The target is an SCP domain-containing protein from Dothideomycetes.

Target sequence: MATITITQEEFDALKANNDARAQKGLSQFYWDQDLARDAQNYANELASRNVLSHSSGTGQGENLFWGGGDRTLSEAVDAWLAEERDYHNEAIGEGNFMQYGHYTQCMWKSTVRMAVAKATASNGSTYIVGRYTPQGNWTGQRPY

Starting nanobody, numbered sequentially along the chain: EVQLVESGGGLVQAGGSLRLSCVASGIDLDRYMNAWYRQPPGNERDWVATISGSVTLYADSVKGRFTVSRDNAKNTLYLQMNSLEPEDTATYYCWDLQGDIWGQGTLVTVSS

Predicted structure:
Amino acid sequence: MATITITQEEFDALKANNDARAQKGLSQFYWDQDLARDAQNYANELASRNVLSHSSGTGQGENLFWGGGDRTLSEAVDAWLAEERDYHNEAIGEGNFMQYGHYTQCMWKSTVRMAVAKATASNGSTYIVGRYTPQGNWTGQRPY
Amino acid sequence: EVQLVESGGGLVQAGGSLRLSCVASGIDLDRYMNAWYRQPPGNERDWVATISGSVTLYADSVKGRFTVSRDNAKNTLYLQMNSLEPEDTATYYCWDLQGDIWGQGTLVTVSS
């Protein structure tokens, strides 16, 4: 089994998500280098287009973040997890999905792997992409 | 450029019906979650209905009266509203997950 080396910034983002999962009794995520490559490629695309839009046809779960200036991977994960305050046990698609949908992917019980990557746009802003497998956020289901 | 344009709103008597349309450009609606929301005058925007693939979900206040659907060939989201009540008076918005975008809304007024 090859050793996977990730940066401190990547580790901090993974740990932020895994700490929240542990508090709910969920299994931890593992970093996945194929997801990291896919996330980096898409972050580069978003930054070059200066647009925040979900990808299609990947078969992967996806969280997106944009912030002015230089932003960190763990800031994005923290923002996604903070949506817990807006989640009230809805089935995916009920109510205000845009307010809780990042959190439910971060906490999806059957998801096992993740990665997060960022790219800087020409105006100095940061685009951050999270990718997850197996995909979560299935309409009509609950994360836990 | 991704755009959503709602139409089909208007003034209708209680008990009547309307069909709202939301035409998308720059994005394929059939691959993602879409939803209808409504904002009654002076109130917050409320969720109405969601469609994703073959799954449909409805707010309790409209269940049995409203039907959400998509026509993939026309890239159009629909909301069929039957048995309209004055409480259904609102501006109706369509929403698309991929772009996280809203249309401009279409006003529905239900008179008693």
């Amino acid at each position: 089994m090859a050793t996977i080396t990730i940066t401190q910034e990547e580790f901090d983002a993974l740990k932020a998500n895994n700490d929240a999962r542990a508090q709910k009794g969920l299994s931890q995520f593992y970093w996945d280098q194929d997801l990291a490559r896919d996330a980096q490629n898409y972050a580069n695309e978003l930054a070059s287009r200066n647009v925040l839009s979900h990808s299609s046809g990947t078969g992967q779960g996806e969280n997106l973040f944009w912030g002015g200036g230089d932003r960190t991977l763990s800031e994005a994960v923290d923002a996604w997890l903070a949506e817990e305050r807006d989640y009230h046990n809805e089935a995916i698609g009920e109510g205000n999905f845009m307010q809780y949908g990042h959190y439910t992917q971060c906490m999806w019980k059957s998801t096992v792997r993740m990665a997060v990557a960022k790219a800087t746009a020409s105006n100095g802003s940061t685009y951050i992409v999270g990718r997850y497998t197996p995909q979560g956020n299935w309409t009509g289901q609950r994360p836990y | 450029e991704v755009q959503l344009v709602e139409s089909g709103g208007g003034l209708v008597q209680a008990g009547g019906s309307l069909r709202l349309s939301c035409v998308a450009s720059g994005i394929d609606l059939d691959r993602y979650m879409n939803a209808w929301y409504r904002q009654p005058p002076g109130n917050e925007r409320d969720w109405v209905a969601t469609i994703s693939g073959s799954v449909t979900l409805y707010a309790d206040s409209v269940k049995g009266r409203f039907t959400v659907s998509r026509d993939n060939a026309k890239n159009t989201l629909y909301l069929q509203m039957n048995s309209l009540e004055p409480e259904d008076t609102a501006t109706y918005y369509c929403w698309d997950l991929q772009g996280d975008i809203w249309g401009q809304g279409t006003l529905v007024t239900v008179s008693s």

All structures and changes in binding described here are computational predictions, not experimental observations.

## Design 1: T50Q and V55L

Once T50Q and V55L are introduced, the binder is predicted to bind far more loosely than the starting nanobody, which remains the template (the best design so far). In CDR2, Thr50 hydrogen-bonds to the backbone of target Gly93, and Val55 rests against target Thr139. The variant cannot be placed reliably, perhaps because the longer side chains crowd these target loops.

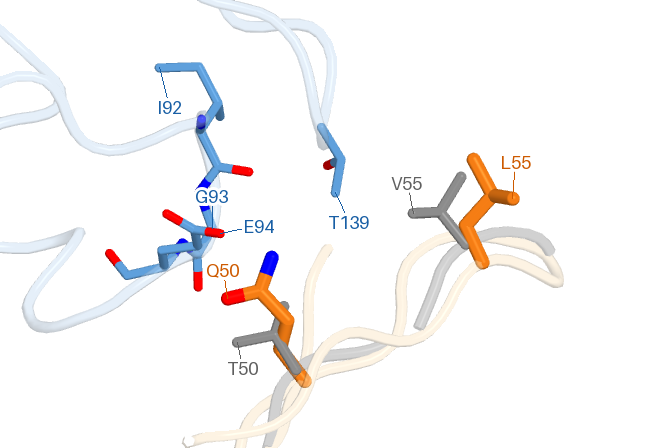
T50Q and V55L overlaid on the earlier pose near target Gly93 and Thr139, with old side chains gray, new ones orange and target residues blue. These views use one predicted model apiece and draw its polar contacts as dashes; the text counts only contacts that most of the models share.

## Design 2: L97P

The L97P variant is dropped, as its predicted binding is far worse. Leu97 in CDR3 lies against target His54 and Phe97, whereas proline yields no dependable complex. Proline offers less hydrophobic reach and constrains the backbone, and either effect could be responsible.

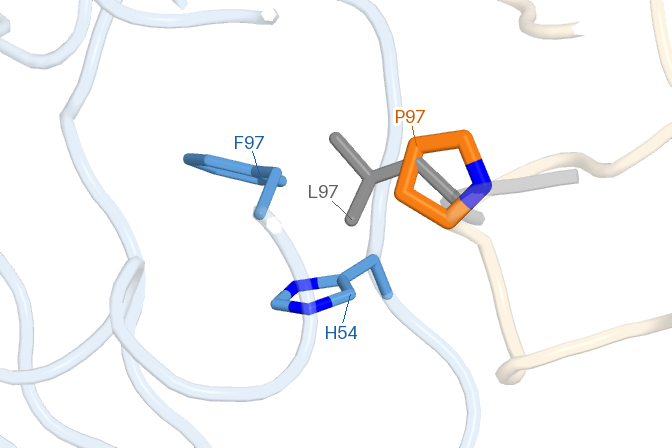
L97P beside target His54 and Phe97.

## Design 3: S52Y

Evaluating S52Y gives a binder expected to bind much more weakly than the template. Ser52 in CDR2 touches and hydrogen-bonds to target Thr139. Tyrosine carries its hydroxyl on a bulky ring, probably too far out to serve the same partner, and no convincing pose emerges.

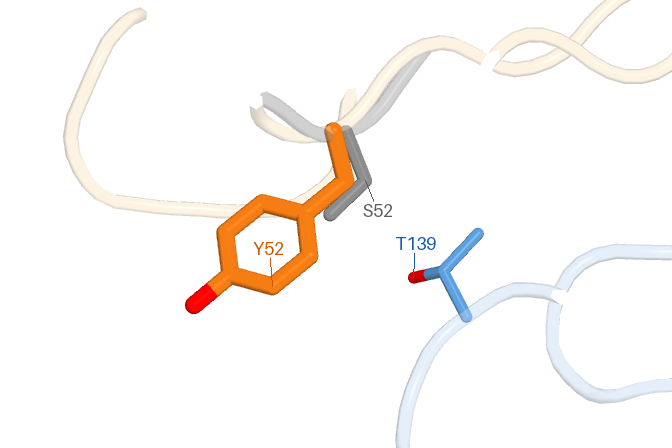
S52Y beside target Thr139.

## Design 4: R31Y and S52L

Once R31Y and S52L are made, predicted binding is looser, and the template stands. The nanobody sits differently: Leu52, unable to form serine's hydrogen bond to target Thr139, instead meets target Gln28 and Tyr30. In CDR1, Arg31 grazes target Ser56 and Gly57, whereas Tyr31 brushes Gln28. Losing the polar anchor may encourage this shift.

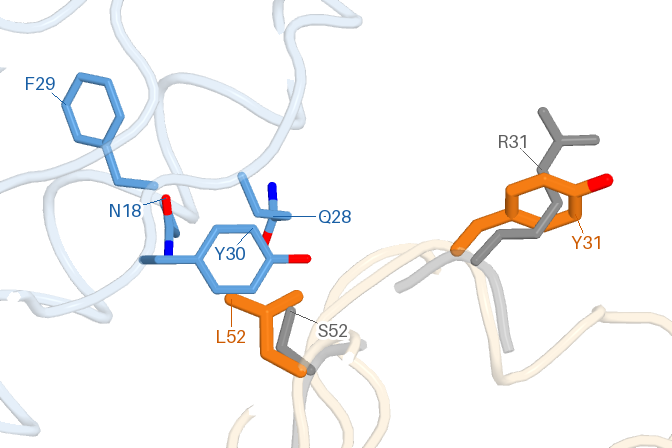
S52L and R31Y near target Gln28 and Tyr30, with the old binder overlaid on the new pose.

## Design 5: T50N

The T50N variant is set aside, with far poorer modelled binding. Thr50 both presses against target Gly93 and bonds to its backbone, while asparagine leaves the complex unresolved. Because this substitution stands alone, it suggests that polarity is insufficient and that threonine's compact, branched shape matters.

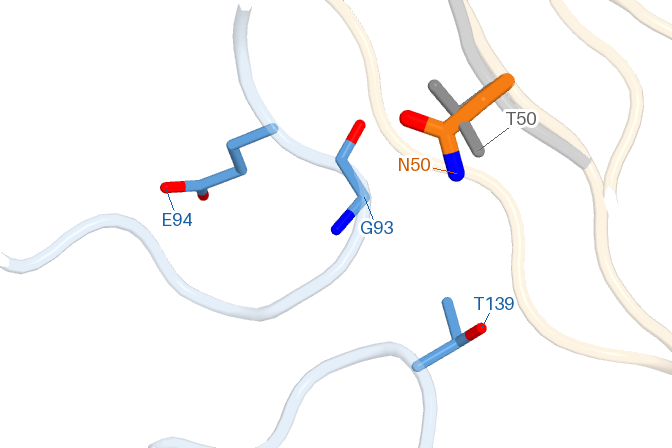
T50N overlaid on the earlier pose near target Gly93 and Glu94.

## Design 6: L97D and Q98E

With L97D and Q98E, computed binding is far weaker than the template's. Leu97 covers target His54 and Phe97, while Gln98 bonds through its backbone to target Ser53 and His54, and through its side chain to the His54 backbone. The variant has no trustworthy pose, plausibly because two neighboring carboxylates are costly to withdraw from water.

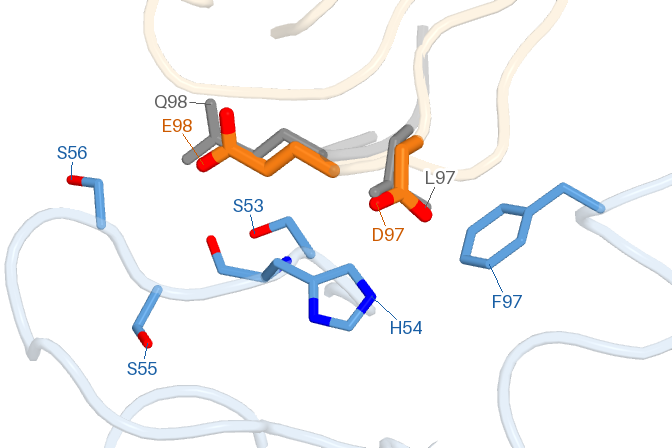
Q98E and L97D near target Ser53, His54 and Phe97.

## Design 7: M33Y and L97F

Once M33Y and L97F are in place, the binder is expected to hold the target far more loosely. Met33 in CDR1 fits against target Ile92, Gly93 and Phe97, sharing the last with Leu97. Two rigid rings may overfill this space, although no reliable structure is available to confirm it.

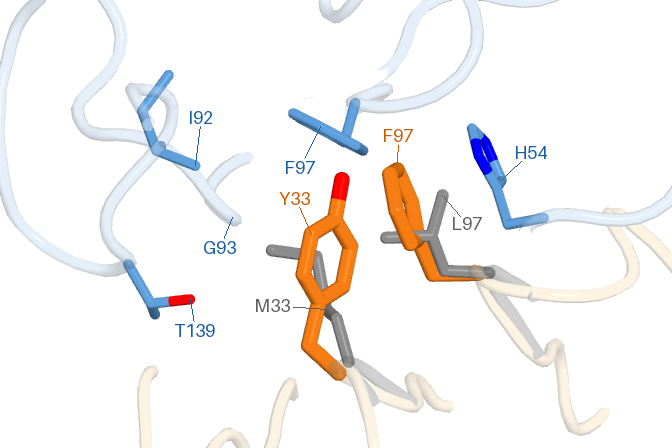
M33Y and L97F overlaid on the earlier pose near target His54, Ile92 and Phe97.

## Design 8: S52T and W95H

The variant with S52T and W95H is kept: it is predicted to bind better and replaces the starting nanobody as the template. Thr52 preserves the hydrogen bond to target Thr139 while adding a methyl group. In CDR3, His95 only skims target Met98, which Trp95 covered, but binder Leu97 now reaches that methionine. Binder Arg31 settles against target Ser56 as Tyr32 shifts its packing from Ser56 to His54. Neither substitution can be credited alone.

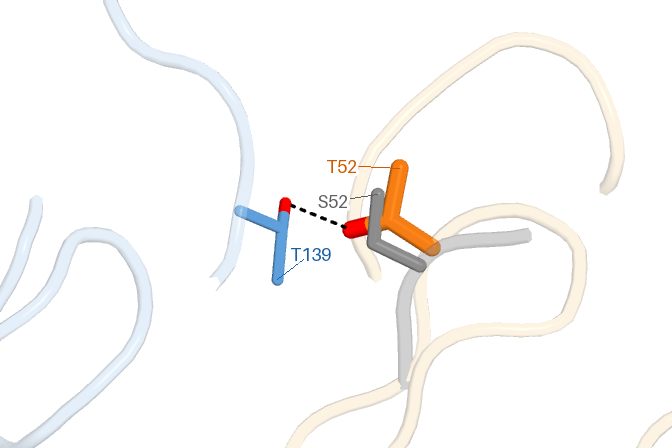
S52T beside target Thr139.

## Design 9: R31G and H95W

Evaluated together, R31G and H95W give stronger predicted binding, and both join Thr52 in the template. Gly31 gives up arginine's contact with target Ser56, while the restored Trp95 again covers target Met98. Binder Leu97 returns from Met98 to His54, and Gln98 regains its backbone bond to target Ser53. Recovered tryptophan packing is a plausible cause, but glycine's flexibility may also contribute.

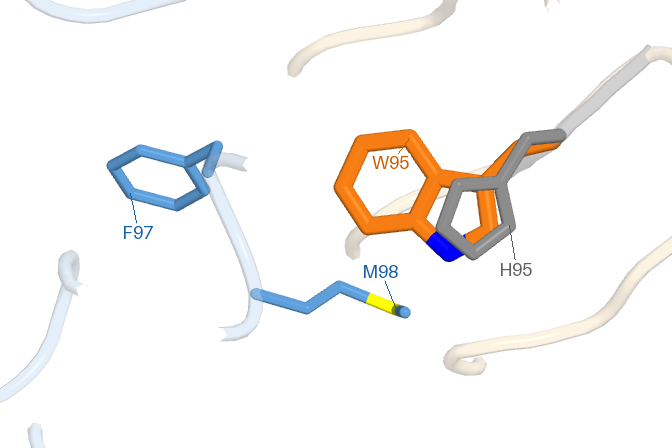
H95W near target Phe97 and Met98.

## Design 10: T50L and Q98S

Once T50L and Q98S are introduced, modelled binding becomes far looser, with no settled pose. Leucine lacks the hydroxyl that Thr50 directs at target Gly93, and serine is probably too short to reproduce Gln98's side-chain contacts with target His54.

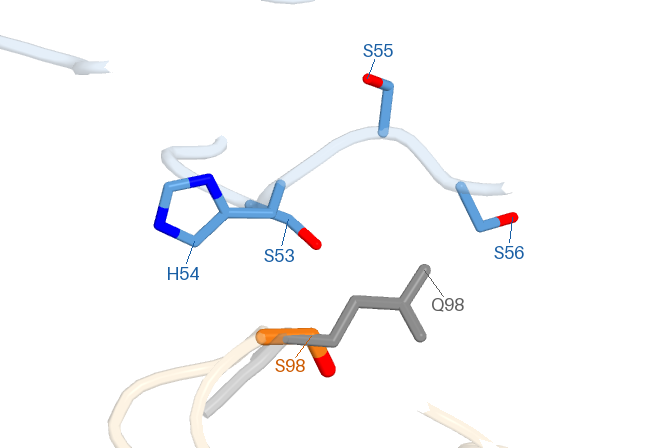
Q98S overlaid on the earlier pose near target Ser53 to Ser56.

## Design 11: M33I and D100Y

The variant with M33I and D100Y is discarded, its predicted affinity being much lower. In the template, Met33 meets target Gly93 and Phe97, while Asp100 in CDR3 scarcely reaches target Met98. Branched isoleucine may fit less well than flexible methionine, but the variant's placement is uncertain and the tyrosine could equally be at fault.

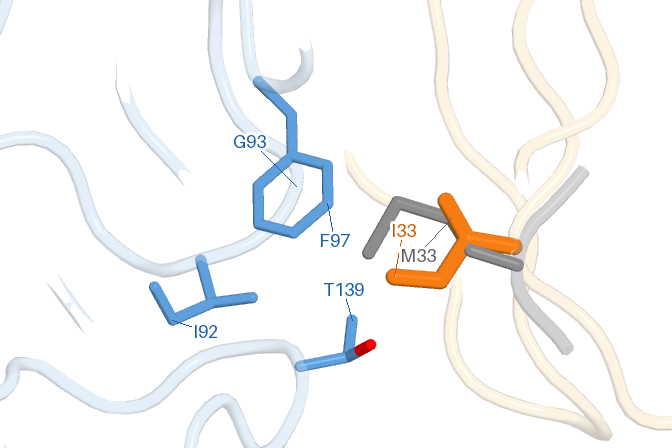
M33I near target Ile92, Gly93 and Phe97.

## Design 12: T50I and Q98K

Tested as a pair, T50I and Q98K are predicted to weaken binding greatly, leaving no credible complex. Isoleucine keeps threonine's branching but loses its hydrogen bond to target Gly93. Lysine replaces the neutral amide beside target His54 with a positive charge, which may add a further penalty.

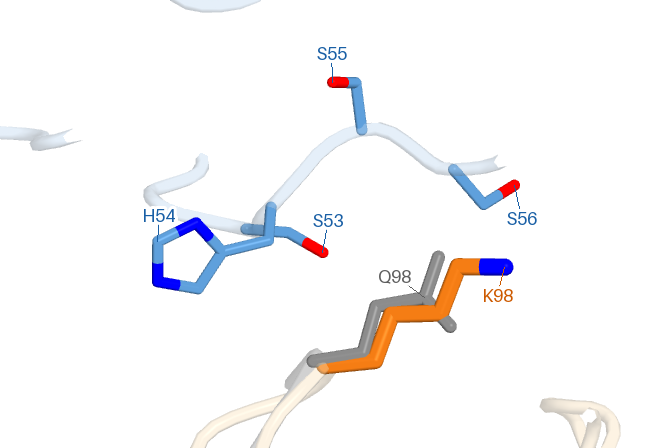
Q98K overlaid on the earlier pose near target Ser53 to Ser56.

## Design 13: Y32E and L57P

Once Y32E and L57P are made, the computed association is far looser. Tyr32 lies against target His54 and Ser56 and bonds to the Ser55 backbone, while Leu57 in CDR2 spans target Gly93, Thr139 and Gly140. The variant finds no clear position, possibly because packing is reduced at both patches and proline distorts the binder's backbone.

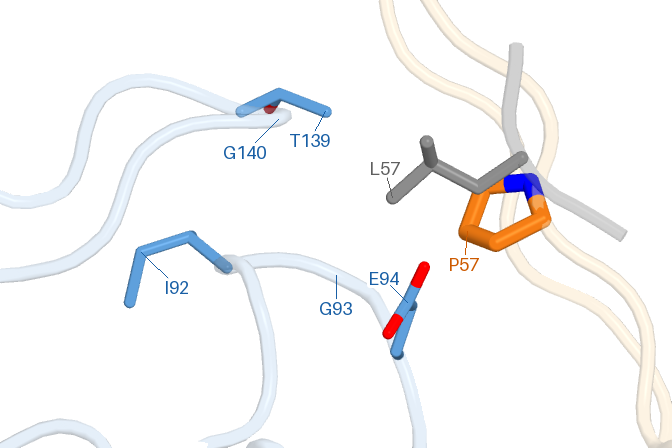
L57P near target Gly93, Thr139 and Gly140.

## Design 14: L57Y and W95L

The variant with L57Y and W95L is rejected, since it is expected to bind far worse. Tyrosine may be too large for Leu57's place by target Gly93 and Thr139, and leucine offers target Met98 less surface than Trp95 does. The new contacts cannot be assigned with confidence.

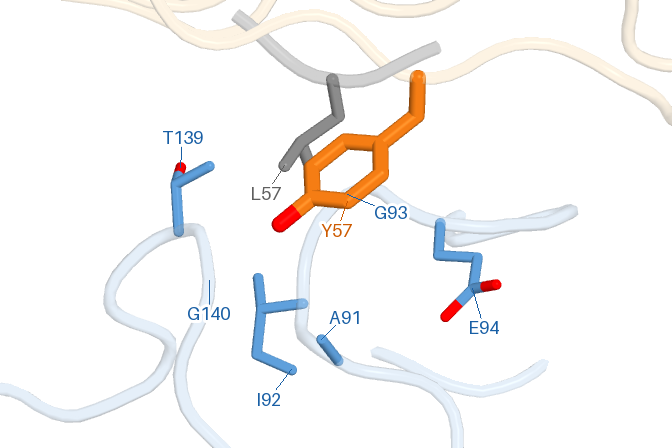
L57Y near target Gly93, Glu94 and Thr139.

## Design 15: T50S and L57F

With T50S and L57F, the binder is predicted to bind much more weakly than the template. Ser50 keeps the hydrogen bond to target Gly93 but loses the packing, and Phe57 retains Gly93 while trading target Thr139 and Gly140 for Glu94. Binder Thr52 loses its bond to Thr139. In the framework, Tyr37 switches its hydrogen bond from target Gly95 to Asn96, and Trp47 from target Gly93 to Gly95. Together, these changes suggest that the interface slips out of register.

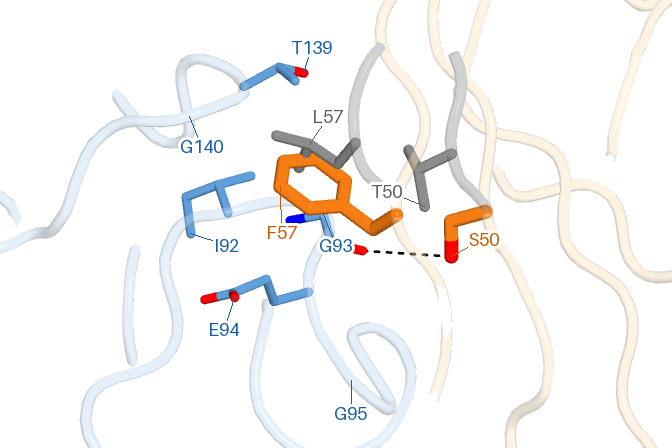
L57F and T50S near target Gly93, Glu94 and Thr139.

## Design 16: Y32W

Once Y32W is introduced, the binder is predicted to bind more tightly, and this design becomes the template. Trp32 forfeits tyrosine's hydrogen bond to the backbone of target Ser55 but lies across His54, Ser55 and Ser56. Binder Gln98 also gains a hydrogen bond to Ser56. The broader ring and the new bond appear to outweigh the loss.

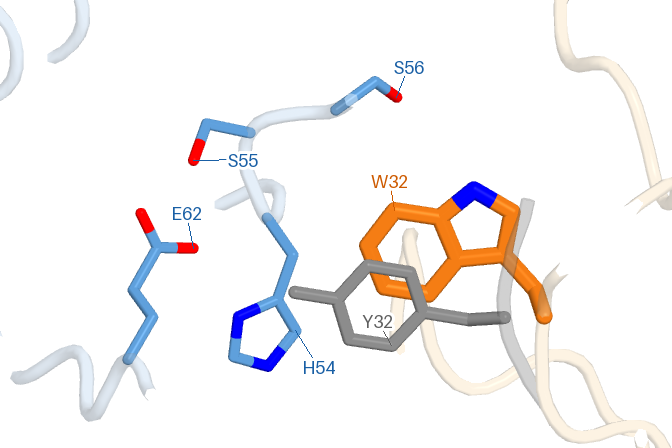
Y32W near target His54, Ser55 and Ser56.

## Design 17: T52A

The T52A variant is dropped, with far worse computed binding. Ala52 still touches target Thr139 but cannot hydrogen-bond to it, and binder Met33 loses contact with target Ile92. This single substitution suggests that the hydroxyl is important, consistent with the tolerance of serine and threonine here.

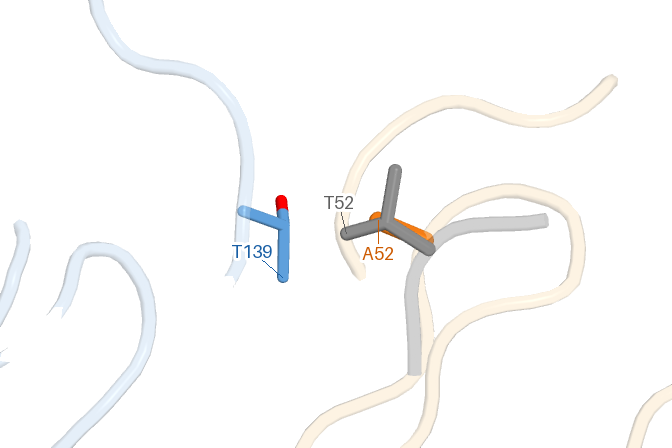
T52A beside target Thr139.

## What the target favors

The best design overall is design 16, which carries R31G, Y32W and S52T and is predicted to bind far better than the starting nanobody, with a confidently modelled interface.

Final sequence: EVQLVESGGGLVQAGGSLRLSCVASGIDLDGWMNAWYRQPPGNERDWVATITGSVTLYADSVKGRFTVSRDNAKNTLYLQMNSLEPEDTATYYCWDLQGDIWGQGTLVTVSS

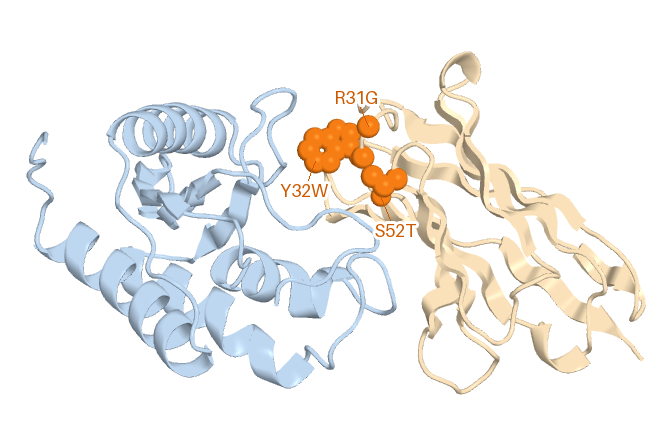
The final complex, with the target pale blue, the binder pale orange and side chains that differ from the start as orange spheres.

The predictions favor a binder that fits closely against the target's loops and hydrogen-bonds to their backbone. In CDR2, this means threonine at position 50 against target Gly93 and a small hydroxyl-bearing residue at 52 against target Thr139, flanked by Val55 and Leu57. Framework Tyr37 and Trp47 add bonds to the backbone of target Gly95 and Gly93, respectively.

Along target Ser53 to Ser56, the preferred partners are a broad aromatic, Trp32, and a neutral amide, Gln98. The target's helical Phe97 is met by the hydrophobic Met33 and Leu97, and its Met98 by the rings of Tyr37, Trp95 and Trp102. Binder position 31 needs no side-chain contact.

The predictions argue against replacing Thr50, removing the hydroxyl or adding a ring at 52, and placing proline at 97. Charges at 32, 97 or 98 and aromatic rings at 33, 57 or 97 also fare poorly, although that evidence comes only from paired substitutions.